The target was an RNA-binding protein from Bacteroidota, possibly a single domain of it.

Target sequence: MYYYVLSDSVIVTMNILVSNLSANIIADDLVTLFSVYGSVSFAAIVRDKKSGRSKGRAFLEMPHDAQGEQAILALNHSLLDGMEMLVQEIIYKPGEFNN

Starting nanobody, numbered sequentially along the chain: QVQLQESGGGLVQAGGSLTLSCAVSGLTLSTYSMGWFRQAPGKEREFVAAINGSDGSTYYTDSVKGRFTISRDNAKNTVFLQMNSLKPEDTAVYYCAATRASSIALLPFEDIYKYWGQGTQVTVSS

A model of the two together, with the target as the first chain:
């Protein structure tokens, strides 16, 4: 039987929805911006399948929830490329995902 | 370059079983999350199942829970969807897809998947 030593805080990934983004914003822009507050493990811009145009929304993962909380506090309602960016946590709830 | 190739689709009677395979090349399966999606004629593509690349945890849409099982073989770089107790409403083109996202909260959203297969047809007759 092995005993595990907890040497770091438990990773609690914060899932983030960003909305009201300018069409000019790409995933790299968001990674750069959010990385000021901590590690970003994933980012994707929601795009229209036919045109490829941005829908003004993005998803991010930050593996440390405290860093994600700081990012939300700092960036929610801030201006990015002339538009007020909205930043909020997505919390998993059973049955809430698109079926 | 990354390629995903589905196989194993076909015609099956209601109550029957099929196993879909997704052969993956150009990426290391253990560092990606994999999903299965399906699209019935005239309907939006919908999430079916996902497997987290790092810890192997799985998630299923409610209509397939208890009937479908997603799994992977990292040595063969292949993902599987075992489909049991098939119903006519399972009739669709089934797609596999890959993403670097690892959170169960994001895996059902098709918008986060970068790589997609071409699809395999599953037809369930009554």
């Amino acid at each position: 039987m092995y005993y595990y030593v907890l040497s770091d805080s438990v990773i609690v990934t914060m899932n983030i929805l960003v909305s009201n983004l300018s069409a000019n914003i790409i995933a790299d822009d968001l990674v750069t911006l959010f990385s000021v507050y901590g590690s970003v493990s994933f980012a994707a811009i929601v795009r229209d399948k036919k045109s490829g145009r941005s829908k003004g929304r993005a998803f991010l993962e930050m593996p440390h929830d405290a860093q994600g909380e700081q990012a939300i506090l700092a960036l929610n309602h801030s201006l990015l490329d002339g538009m007020e960016m909205l930043v909020q946590e997505i919390i998993y709830k059973p049955g809430e995902f698109n079926n | 370059q990354v390629q995903l190739q589905e196989s194993g689709g076909g015609l099956v009677q209601a109550g029957g079983s099929l196993t879909l395979s997704c052969a993956v090349s150009g990426l290391t399966l253990s560092t990606y999350s994999m999903g299965w999606f399906r699209q019935a004629p005239g309907k939006e593509r919908e999430f079916v199942a996902a497997i987290n690349g790092s810890d192997g945890s799985t998630y299923y849409t409610d209509s397939v829970k208890g009937r479908f099982t997603i799994s992977r073989d990292n040595a063969k770089n292949t993902v599987f969807l075992q489909m049991n107790s098939l119903k006519p409403e399972d009739t669709a083109v089934y797609y596999c897809a890959a993403t670097r996202a690892s959170s169960i909260a994001l895996l059902p959203f098709e918008d986060i998947y970068k790589y997609w297969g071409q699809g395999t047809q599953v037809t369930v007759s009554s």

All structures and changes in binding described here were computed, and none was measured in the laboratory.

## Mutant 1: A101K and I112V

With the CDR3 substitutions A101K and I112V, the nanobody was predicted to bind much more loosely than the template (the best design so far, here the starting sequence). Both original residues had packed against target F42, and I112 also against target F59. The mutant could not be placed reliably on the target. A long, charged lysine or a shortened aliphatic side chain might each have disturbed this aromatic patch.

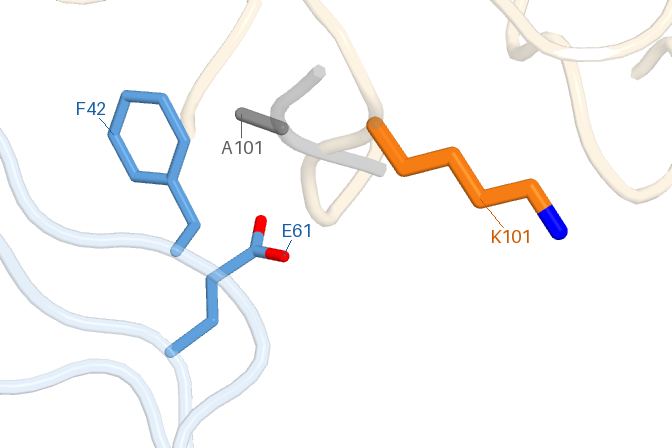
A101K near target F42 and E61, with the mutant laid onto the earlier pose, the old side chain gray, the new one orange and target residues blue. Each close-up shows one of several predicted models, with close polar atoms joined by dashes; only those that persist from model to model count as bonds in the text.

## Mutant 2: L106N

After L106N, the binder showed a predicted loss in affinity relative to the template. This CDR3 leucine had rested on N15, F42, F59 and E61 in the target's strands. Asparagine gave no dependable pose, plausibly because a polar amide covers aromatic rings poorly.

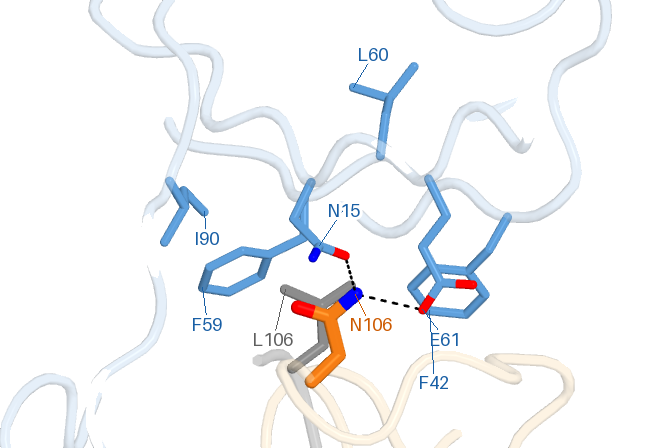
L106N with target N15, F42, F59 and E61.

## Mutant 3: D111S

Once D111S was in CDR3, computed affinity was lower. The aspartate had packed against V46 in a target loop, and the serine mutant's position was uncertain. That nonpolar contact did not explain the preference for aspartate.

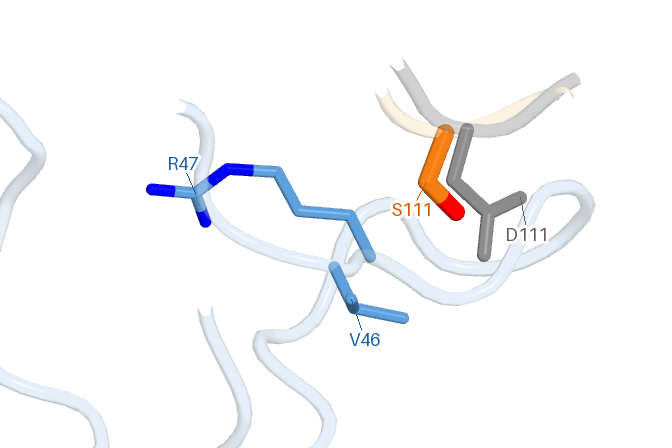
D111S beside target V46 and R47.

## Mutant 4: L106D and E110Y

Together, L106D and E110Y did essentially nothing to predicted binding, although the nanobody adopted a different pose. D106 formed a salt bridge with target R57 and kept only F59 among the leucine's partners. In CDR3, Y110 still packed on target K49 but lacked the glutamate's salt bridge. The new arrangement may have offset these losses, and the template was retained.

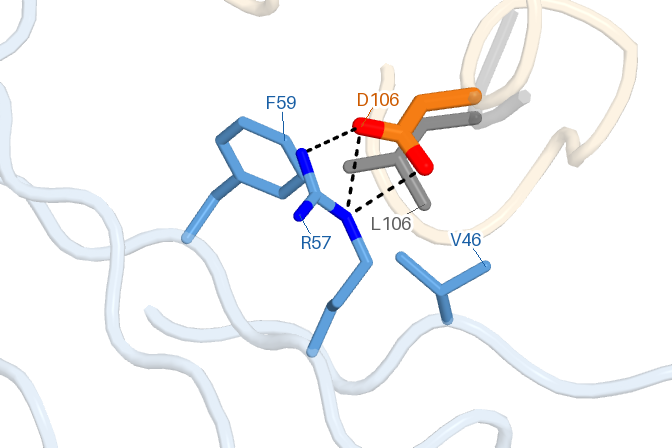
L106D with target V46, R57 and F59, the old binder laid onto the new pose.

## Mutant 5: P108F

Introduced into CDR3, P108F improved the predicted affinity. Proline had touched only target F97, whereas phenylalanine reached target Y92 as well. The larger ring presumably suited these aromatic partners, outweighing the loss of packing between binder E110 and target K49. This mutant became the template.

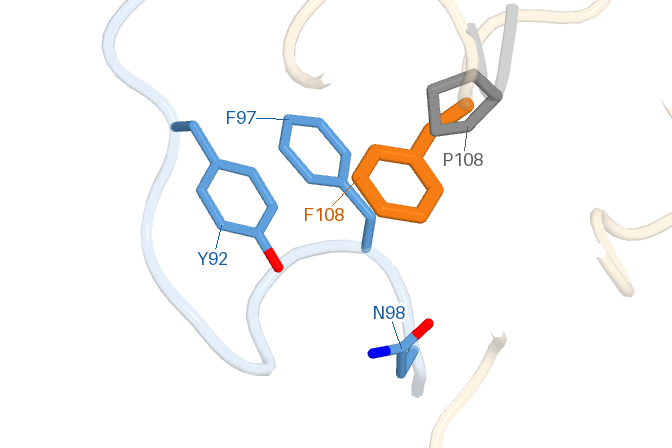
P108F with target Y92, F97 and N98.

## Mutant 6: S103R

With S103R in place, modelled binding fell sharply. The CDR3 serine had hydrogen-bonded to target N15 and engaged target E61 through packing and a backbone hydrogen bond. No reliable complex emerged with arginine, which was probably too bulky here despite a charge complementary to the glutamate.

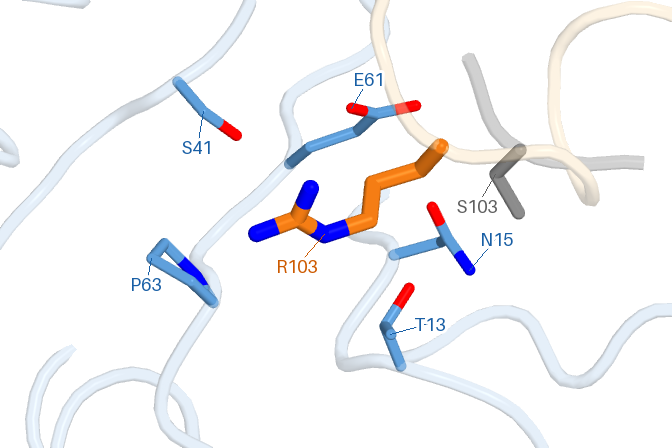
S103R with target T13, N15, S41 and E61.

## Mutant 7: E110D and D111W

Carrying E110D and D111W, the nanobody was expected to bind far more loosely. Binder E110 had formed a salt bridge with target K49, while D111 lay against target V46. The mutant's pose was unresolved, so the shorter acid and the bulky indole both remained possible causes.

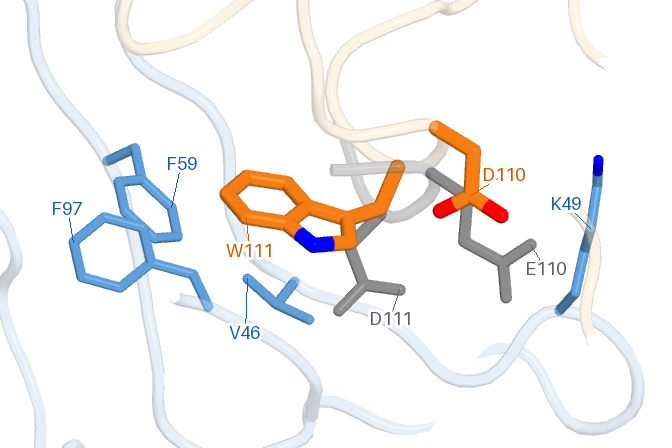
D111W and E110D with target V46, K49, F59 and F97.

## Mutant 8: D111L

After D111L, the binder showed a large predicted loss in affinity and could not be positioned with certainty. Leucine would ordinarily suit a partner such as target V46. Since serine had also fared poorly, the aspartate's charge or its influence on CDR3 shape may have mattered more than packing.

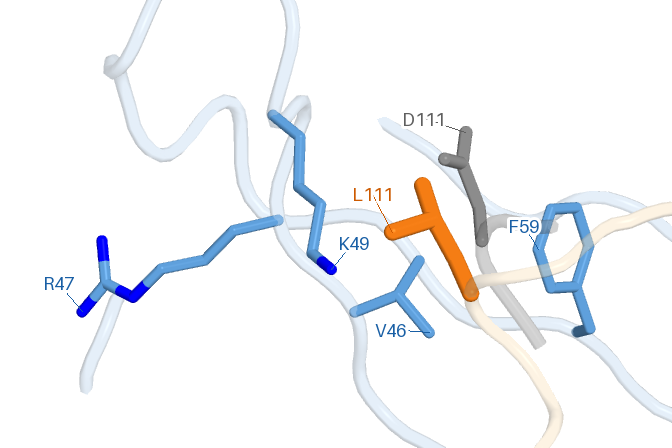
D111L with target V46, R47, K49 and F59.

## Mutant 9: L106N

Once L106N was placed in the template containing F108, computed affinity was much lower. The leucine's packing on target N15, F42, F59 and E61 again gave way to an uncertain pose. The added phenylalanine thus did not appear to make asparagine tolerable.

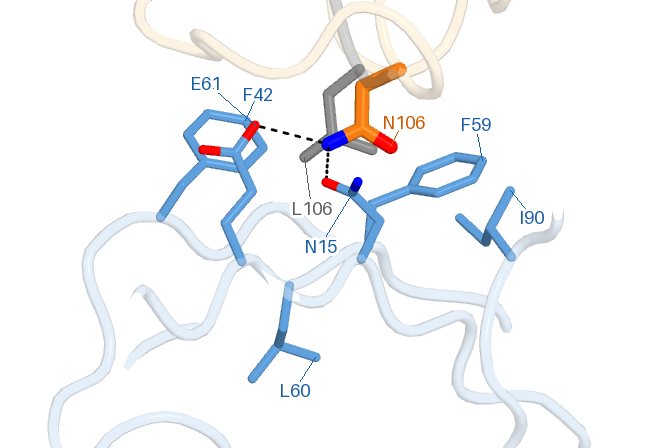
L106N with target N15, F42, F59 and E61.

## Mutant 10: G53R and S102N

The effect of G53R and S102N on predicted binding was to improve it. In CDR2, glycine had made no consistent contact, and arginine only grazed target S41 and E61. In CDR3, N102 kept the backbone hydrogen bond to target E61 but lost the serine's additional bond to it. A positive charge near the glutamate may have helped, although the contacts explained little and neither substitution was tested alone. Both entered the template.

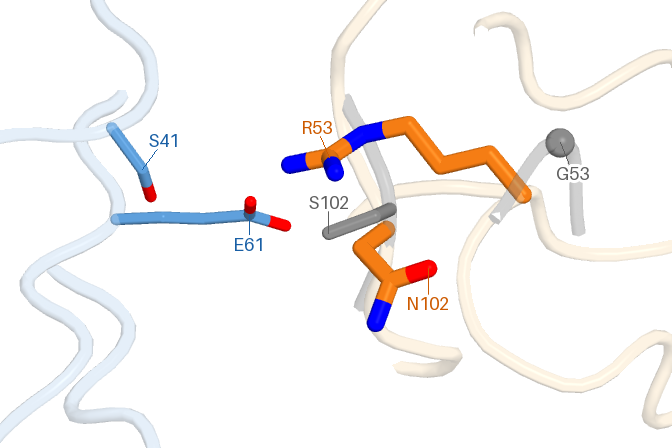
S102N and G53R with target S41 and E61.

## Mutant 11: A105I and F109Y

Introduced together into CDR3, A105I and F109Y raised the predicted affinity, and the pose shifted. Alanine had packed on target N15, whereas isoleucine lay against I90 and Y92 in a target loop. Y109 preserved the phenylalanine's contact with target F59, added I90, K93 and P94, and hydrogen-bonded to the backbone of Y92.

Binder F108 moved from target F97 to K93 and P94, while binder I104 left target Y92. The extra nonpolar bulk and the hydroxyl plausibly tied the target's loop and strands into one binding surface. The pair was carried forward in the template.

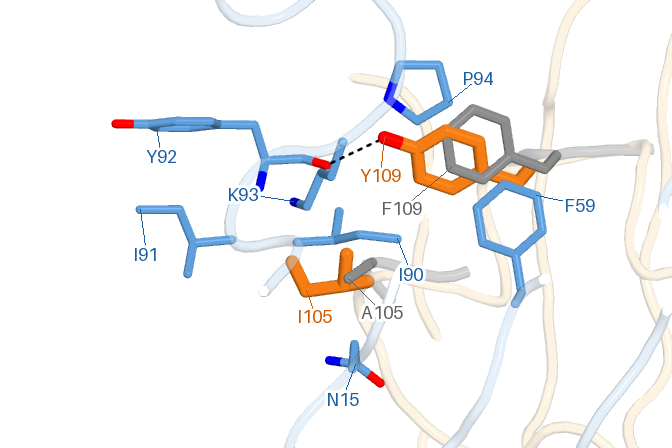
A105I and F109Y with target F59, I90, Y92, K93 and P94.

## Mutant 12: F108P and Y109F

With the reversions F108P and Y109F in place, modelled binding fell. Proline exchanged target K93 and P94 for F97, and F109 retained only target F59, losing the loop contacts and the backbone hydrogen bond. Binder S103 also lost a hydrogen bond to target E61. The two original aromatics of the template thus seemed to secure the loop jointly.

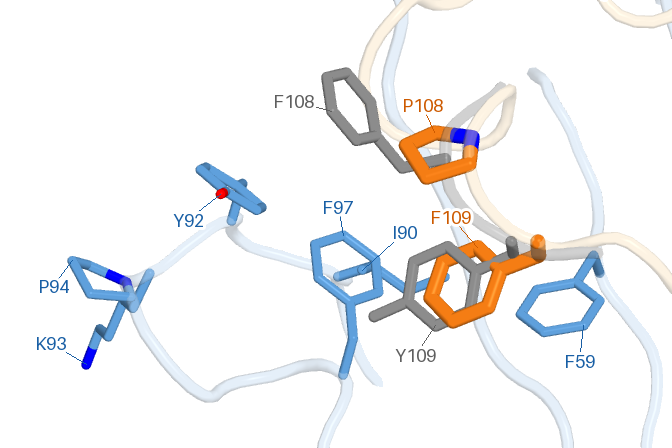
Y109F and F108P with target F59, Y92, K93, P94 and F97.

## Mutant 13: I105N

The I105N mutant was predicted to bind much more loosely, in a shifted pose. Asparagine gave up target I90, packed on N15, I91 and Y92, and hydrogen-bonded to N15 and the Y92 backbone. Meanwhile binder Y109 lost its own bond to that backbone, S103 lost one to target E61, and F108 traded target K93 for F97. The new polar contacts apparently displaced better ones.

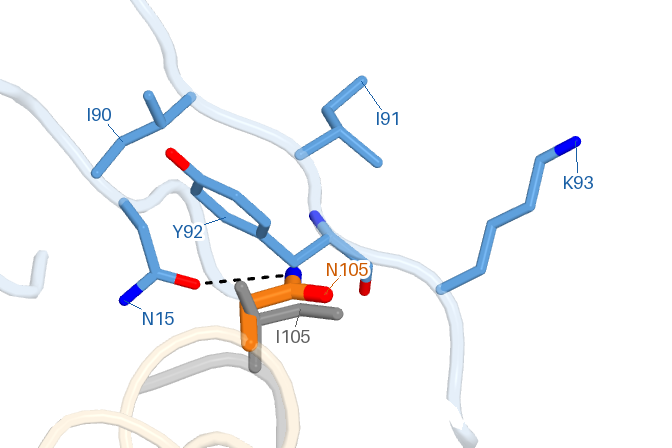
I105N with target N15, I90, I91 and Y92.

## Mutant 14: A101P and I104M

After A101P and I104M, the binder showed a steep drop in computed affinity. Proline still packed on target F42, but methionine did not maintain the isoleucine's contact with target K93. Binder S103 lost a hydrogen bond to target E61, and I105 and L106 came away from target I90 and E61, respectively. Either substitution might have distorted CDR3, proline by restricting its backbone and methionine by removing a branched support.

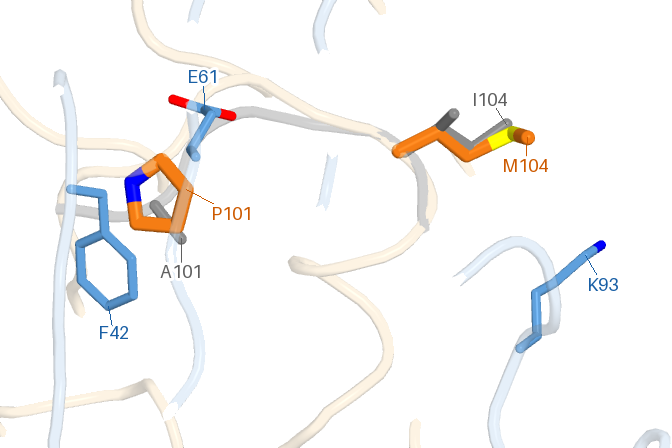
A101P and I104M with target F42, E61 and K93.

## Mutant 15: R100K

Once R100K was in CDR3, predicted affinity was essentially unchanged. Lysine packed on target F42 as arginine had, suggesting that the guanidinium group was dispensable. The template kept arginine.

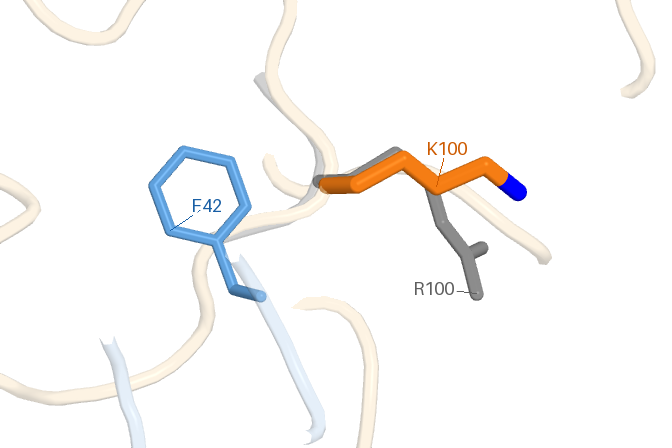
R100K against target F42.

## Mutant 16: R100V and N102Y

The combined effect of R100V and N102Y was to reduce predicted binding. Valine still touched target F42. Tyrosine kept the backbone hydrogen bond to target E61, packed against that residue and added a hydrogen bond to target T13. However, binder S103 traded a hydrogen bond to E61 for packing. This exchange, or the lost positive charge at binder position 100, may have outweighed the additions.

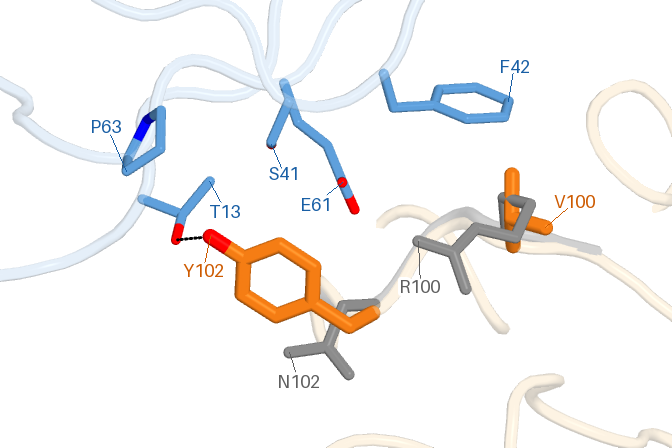
N102Y and R100V with target T13, F42 and E61.

## Mutant 17: F108Y and D111Y

Introduced together, F108Y and D111Y severely compromised the predicted affinity. Y111 still packed on target V46, but Y108 left target K93 and P94 and merely brushed N98. Binder Y109 gained target F97 while losing K93, P94 and its bond to the Y92 backbone. Release of this loop probably contributed, but the added hydroxyl could not be singled out, since every other mutant lacking D111 had also been predicted to bind less well.

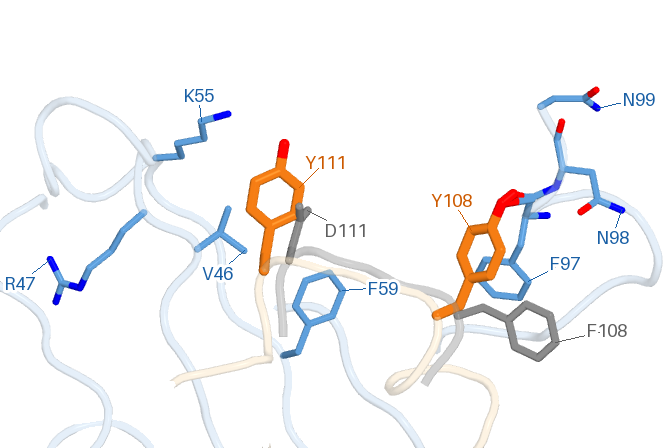
D111Y and F108Y with target V46, F59, F97 and N98.

## The final design and the target's preferences

The best design was mutant 11, which carried G53R, S102N, A105I, P108F and F109Y. It had a confidently modelled interface and was predicted to bind far better than the starting nanobody.

Final sequence: QVQLQESGGGLVQAGGSLTLSCAVSGLTLSTYSMGWFRQAPGKEREFVAAINRSDGSTYYTDSVKGRFTISRDNAKNTVFLQMNSLKPEDTAVYYCAATRANSIILLFYEDIYKYWGQGTQVTVSS

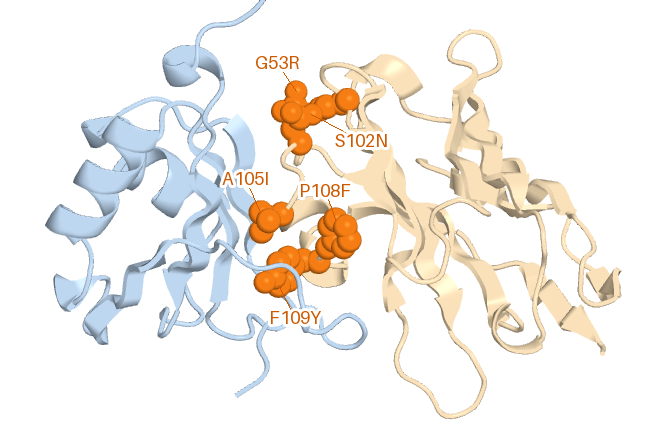
The final complex, with the target pale blue, the binder pale orange and side chains differing from the start as orange spheres.

The predictions favored a CDR3 that covered both the target's strands and its I90–P94 loop. Target F42 and F59 were met by nonpolar binder residues A101, L106 and I112, with arginine or lysine serving equally at position 100. Target N15 and E61 suited the small hydrogen-bonding S103, supported by the backbone bond at N102. The loop was best matched by branched aliphatic residues at binder positions 104 and 105, phenylalanine at 108, and a tyrosine at 109 that bonded to the target's Y92 backbone. Near target V46, aspartate remained preferred at binder position 111, for reasons the contacts left unclear.

The predictions argued against arginine at binder position 103, asparagine at 105 or 106, and replacement of D111. Aspartate at 106 was tolerated only as tested with E110Y, in another pose. More generally, new contacts were not favored when they came at the cost of the S103 hydrogen bond to target E61 or the Y109 hold on the target's loop.